Designing a minibinder against an archaeal GIY-YIG nuclease

The surface covered by this 68-residue minibinder spans a helix and the C-terminal stretch of its target, a GIY-YIG nuclease family protein from a Candidatus Aenigmatarchaeota archaeon. All structures and binding effects described here are computed predictions rather than measurements.

Target sequence: MNGVYVLVIKLNSDKSFIVGSLGKLEFRKGFYCYVGSAIGNITIENRCKRHLMKNKKMKWHIDYLRKEAEIVGIVAIPSKKKIECKVARKILKKADSFILKFGSSDCNCNSHLFYFKNRKSLSKLSPIFSKGIQIFSKAL

Starting binder: MIPVDFARLKKSLRELIEKKIRENNKSEFEFLVEYKGRIFKVKVDKVDGYYIILVFAGSPLPEDFEPV

Each candidate is made from, and compared with, the baseline, meaning the best design so far. Mutations are always in the binder, and target residues are marked as such.

1. What happens when helix residue Arg22, which rests on target Leu140, becomes Glu, and loop residue Asp48, which grazes target Leu52, Met53 and Lys54, becomes Tyr? The candidate underperforms in silico and is dropped. Glu22 still meets target Leu140 and Tyr48 lies against target Met53, so the contacts do not explain the decline.

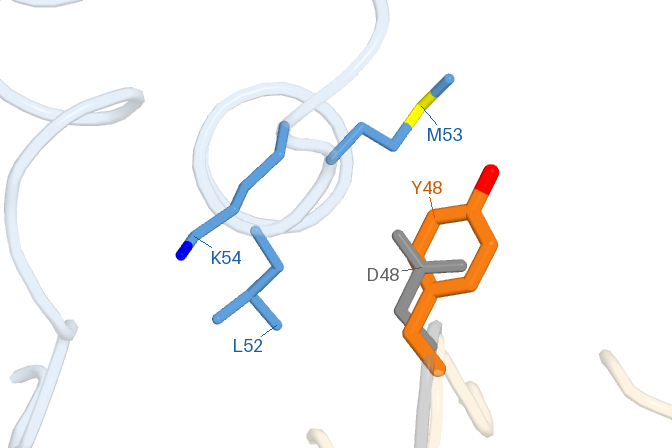
Asp48 to Tyr beside target Leu52, Met53 and Lys54, with the old side chain gray, the new one orange and the target blue. Here and below, any dashes link polar atoms that lie close in one sampled model; the text counts only contacts that most of the models share.

2. Helix residue Glu18 touches target Leu140, and Asp45, in the second strand, forms a salt bridge with target Lys49. How do Glu18 to Arg and Asp45 to Tyr fare? The pair is predicted to bind more tightly and becomes the baseline. Arg18 keeps its contact, while Tyr45 lies against target Glu45 and Lys49. A neutral ring may suit these oppositely charged neighbors better than an acid, though either mutation could be responsible.

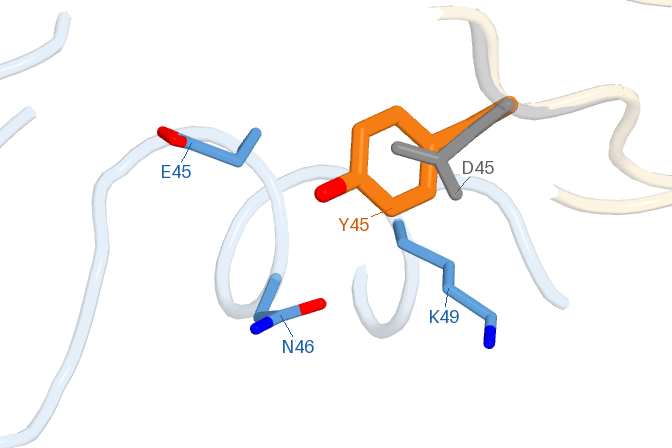
Asp45 to Tyr near target Glu45, Asn46 and Lys49.

3. Second-strand Val47 contacts target Lys49, Leu52 and Met53, and third-strand Ile52 contacts target Cys48, Lys49, Leu52 and Ile135. What follows from Val47 to Ala with Ile52 to Asp? The predicted effect is strongly negative, and the baseline stands. No reliable binding arrangement emerges. Shrinking one hydrophobic side chain and charging another probably undermines a largely nonpolar patch.

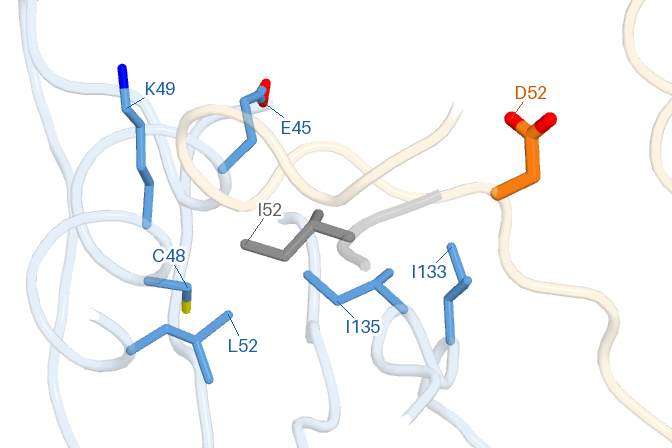
Ile52 to Asp, overlaid on the baseline pose, near target Cys48, Lys49, Leu52 and Ile135.

4. Asp48 hydrogen-bonds to the backbone of target Lys54. In the third strand, Tyr51 pairs with the backbone of target Ser137 and touches target Ala139 and Leu140, while Phe56 touches target Met1. What do Asp48 to Glu, Tyr51 to Ile and Phe56 to Leu do? They are predicted to be very damaging and are discarded. The hydrogen bonds survive, but Ile51 misses target Ala139 and Leu56 has no lasting contact, suggesting that the aromatic rings supply useful reach.

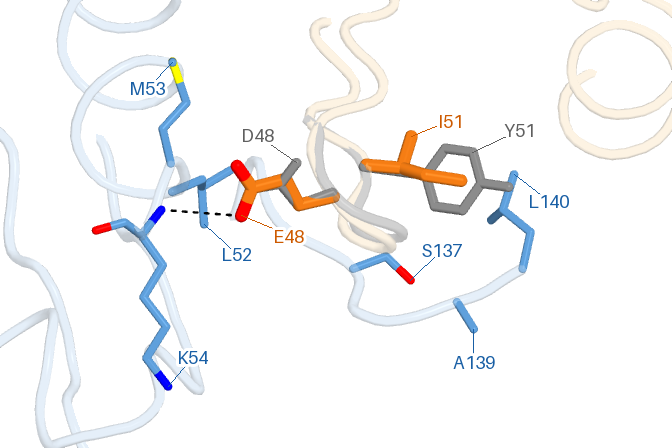
Tyr51 to Ile and Asp48 to Glu, with target Met53, Lys54, Ser137, Ala139 and Leu140.

5. Loop residue Asp5 touches target Ile133 and bonds to the backbone of target Gln134. In the third strand, Tyr50 contacts target Phe136 and Lys138, and Leu54 contacts target Met1 and Glu45. How do Asp5 to Lys, Tyr50 to Leu and Leu54 to Val compare? This candidate outperforms in silico, and all three carry forward. Lys5 bonds to the backbone of target Ser130, Leu50 adds target Leu52, and Val54 trades target Glu45 for Ile135. A better hydrophobic fit is plausible, but the contributions cannot be separated.

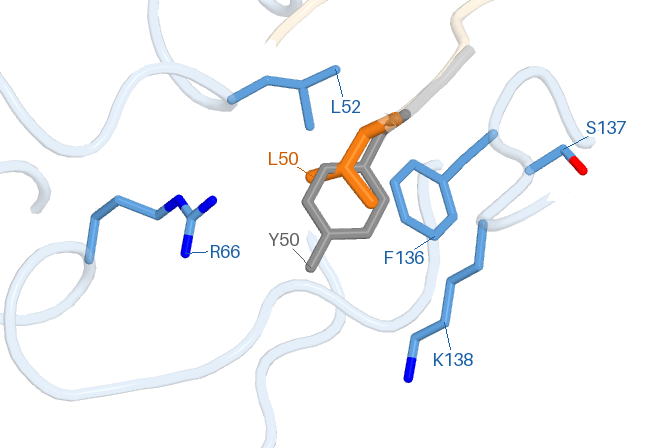
Tyr50 to Leu among target Leu52, Phe136 and Lys138.

6. Third-strand Ile53 pairs with the backbone of target Ile135, while loop residue Leu61 has no stable target contact. What comes of Ile53 to Trp with Leu61 to Ser? The combination is predicted to be advantageous and becomes the baseline. Trp53 keeps the pairing and also lies against target Ser137 and Leu140, so its broad ring probably adds useful packing. Ser61 makes no stable contact, though an indirect effect remains possible.

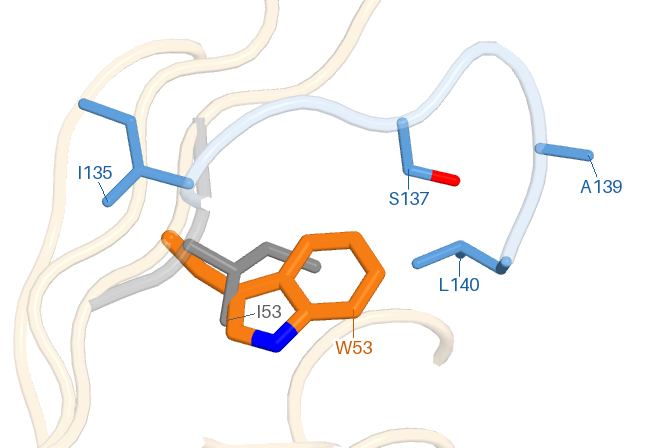
Ile53 to Trp beside target Ile135, Ser137 and Leu140.

7. Lys5 bonds to target Ser130, Val47 touches target Leu52 and Met53, and Trp53 covers target Ser137 and Leu140. What about Lys5 to Asn, Val47 to Ala and Trp53 to Val? The candidate is predicted to bind much more weakly and is set aside. Asn5 finds the backbone of target Gly132 and Gln134, but Ala47 loses target Met53 and Val53 retains only its backbone pairing. Lost packing likely outweighs the new hydrogen bonds.

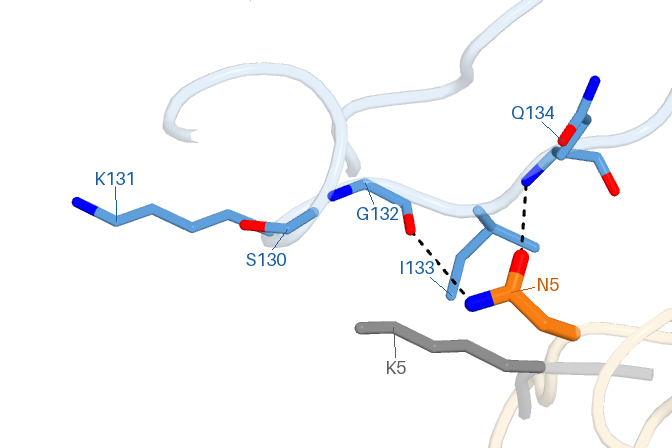
Lys5 to Asn along target Ser130 through Gln134.

8. Asp48 only brushes the target, while Ile52 sits among target Glu45, Cys48, Leu52, Ile74 and Ile135. How does the binder respond if both become Arg? It underperforms badly in silico, leaving the baseline unchanged. The complex cannot be placed with confidence. As with Asp, a charge at position 52 probably conflicts with the mostly hydrophobic surroundings.

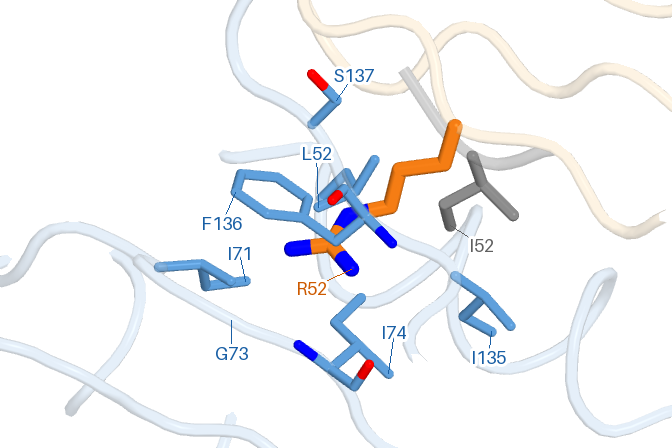
Ile52 to Arg, overlaid on the baseline pose, near target Leu52, Ile74 and Ile135.

9. With Trp53 against target Ser137 and Leu140, and Phe56 against target Met1, what is the effect of Trp53 to Thr and Phe56 to Leu? The predicted effect is sharply negative, so neither is kept. Thr53 preserves only the backbone pairing, Leu56 leaves target Met1, and binder Ile21 and Arg22 lose target Leu140. The large rings may help seat the neighboring helix as well as the strand.

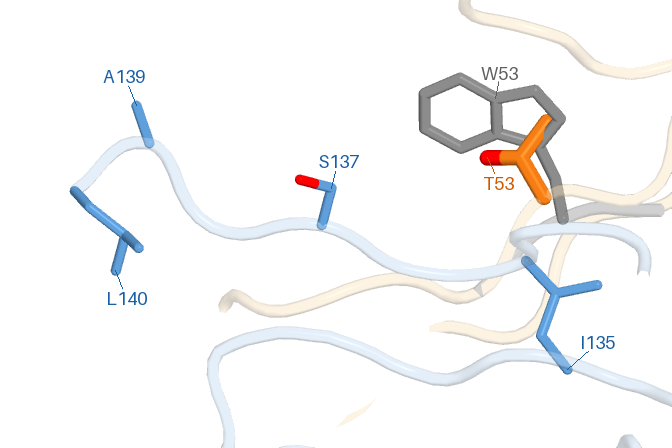
Trp53 to Thr beside target Ile135, Ser137 and Leu140.

10. Lys5 bonds to the backbone of target Ser130, and Ser61 has no stable target partner. What do Lys5 to Asp and Ser61 to Leu, both starting residues, produce? Much weaker binding is predicted, and the baseline holds. Asp5 returns to target Ile133 and Gln134, Leu61 stays unengaged, and binder Lys43 loses its salt bridge to target Glu45. At least one of Lys5 and Ser61 appears to matter, but the contacts do not settle which.

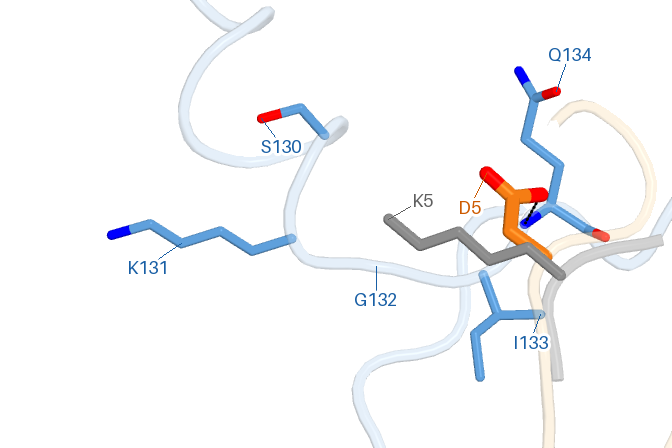
Lys5 to Asp along target Ser130 through Gln134.

11. First-strand Glu28 forms a salt bridge with target Lys49, and Tyr51 lies along target Ser137 through Leu140. Where do Glu28 to Val and Tyr51 to Glu lead? They are predicted to be severely damaging and are dropped. No dependable complex is modelled, perhaps because a charge partner and an aromatic surface disappear together.

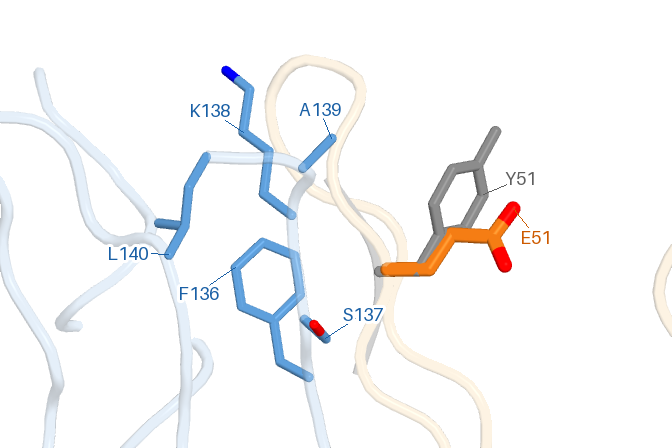
Tyr51 to Glu near target Phe136 through Leu140.

12. Val47 meets target Leu52 and Met53, and Tyr51 lines the target's tail. How do Val47 to Met and Tyr51 to Trp perform? The candidate falls far below the baseline in silico and is not retained. Its position on the target is uncertain. Since smaller residues at these sites also accompany poor predictions, shape may count for more than bulk.

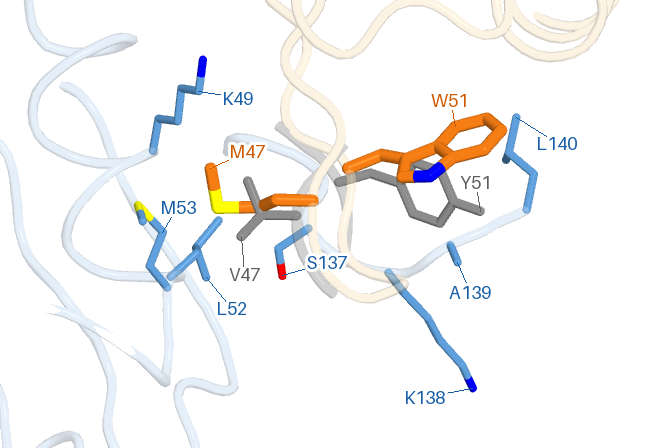
Tyr51 to Trp and Val47 to Met, with target Leu52, Met53 and Ser137 through Leu140.

13. Second-strand Lys43 forms a salt bridge with target Glu45, Tyr45 touches target Glu45 and Lys49, and Leu50 touches target Leu52, Phe136 and Lys138. What results from Lys43 to Val, Tyr45 to Leu and Leu50 to Gly? The candidate is predicted to bind more weakly, and the baseline stays. Leu45 keeps both partners, but Val43 disengages and Gly50 only skims the surface. The missing salt bridge and hydrophobic side chain are the likelier costs.

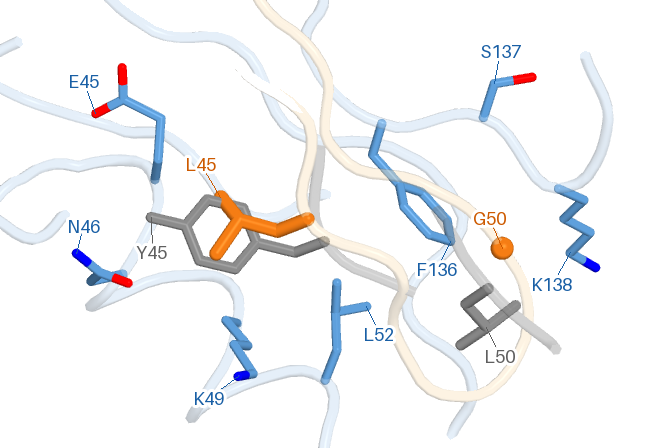
Leu50 to Gly and Tyr45 to Leu, with target Glu45, Lys49, Leu52, Phe136 and Lys138.

14. Loop residue Pro3 rests on target Met1 and Ile133, and Ile52 nestles between target Cys48, Leu52, Ile74 and Ile135. What if both become Phe? The predicted effect is heavily negative, and both are rejected. No convincing pose is found. The space around position 52 may be too tight for a ring, although losing proline could also unsettle the loop.

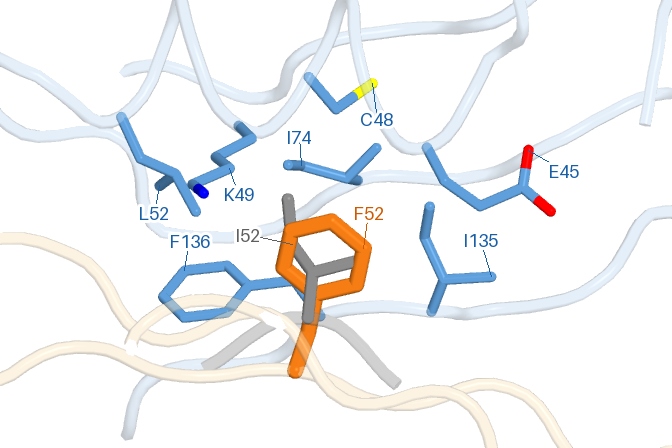
Ile52 to Phe among target Cys48, Leu52, Ile74 and Ile135.

15. Glu28 pairs with target Lys49, and Tyr51 runs along target Ser137 through Leu140. How does Glu28 to Asp fare alongside Tyr51 to Glu? Far weaker binding is predicted, so the baseline remains. Asp28 keeps the salt bridge, but Glu51 loses both the packing and the backbone bond, and binder Ile21 and Arg22 leave target Leu140. This points toward position 51 without isolating it.

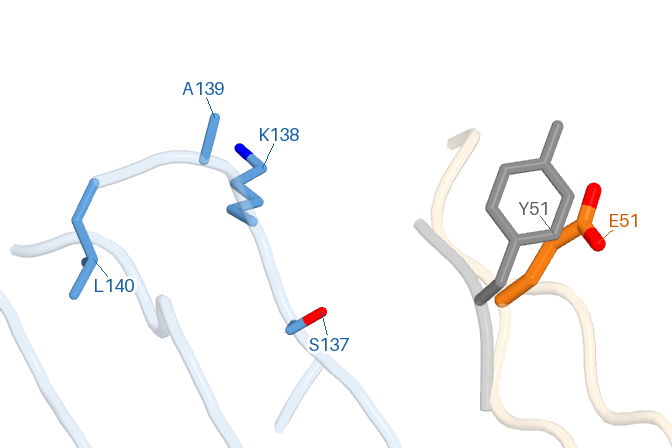
Tyr51 to Glu beside target Ser137 through Leu140.

16. Lys43 pairs with target Glu45, and Tyr45 lies against target Glu45 and Lys49. What happens when both become Arg? The mutations are predicted to be highly damaging and are not kept. The model gives no trustworthy arrangement, possibly because the added positive charge at position 45 repels target Lys49.

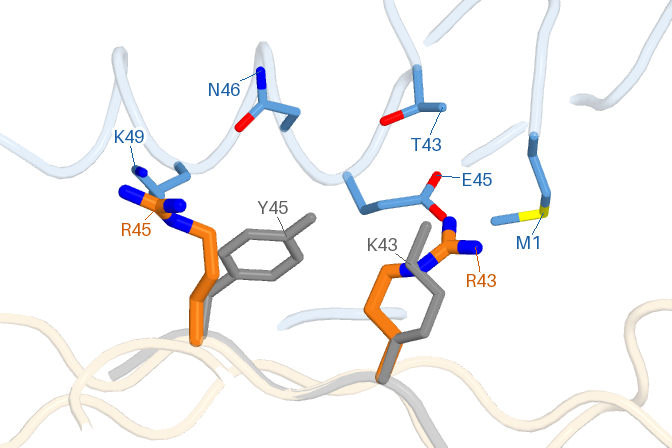
Tyr45 to Arg and Lys43 to Arg, overlaid on the baseline pose, near target Glu45 and Lys49.

The best design overall is candidate 6, which has a confidently modelled interface and far outperforms the start in silico. It carries Asp5 to Lys, Glu18 to Arg, Asp45 to Tyr, Tyr50 to Leu, Ile53 to Trp, Leu54 to Val and Leu61 to Ser.

Final binder: MIPVKFARLKKSLRELIRKKIRENNKSEFEFLVEYKGRIFKVKVYKVDGLYIWVVFAGSPSPEDFEPV

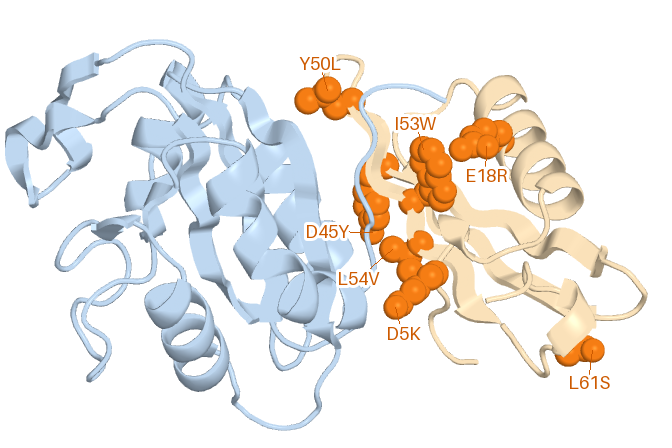
The final complex, with the target pale blue, the binder pale orange and side chains that differ from the start as orange spheres.

The predictions favor a binder whose third strand pairs with the backbone of target Ile135 and Ser137 through positions 53 and 51. Aromatic Tyr51 and Trp53 cover the target's tail, where binder Arg18, Ile21 and Arg22 also meet target Leu140. Medium-sized aliphatic residues suit the nonpolar surface: Val47, Leu50 and Ile52 around target Leu52, and Val54 against target Ile135. Binder Pro3 and Phe56 rest on target Met1.

At the polar edge, the favored arrangement has binder Glu28 facing target Lys49, Lys43 facing target Glu45, and neutral Tyr45 against both. Binder Lys5 reaches the backbone of target Ser130, with Ser61 retained away from the interface.

Because every candidate combines mutations, single-position preferences remain inferences. The predictions argue against a charge or ring at binder position 52, replacing Tyr51, resizing Val47, shrinking Leu50, Trp53 or Phe56, and placing arginines at both 43 and 45.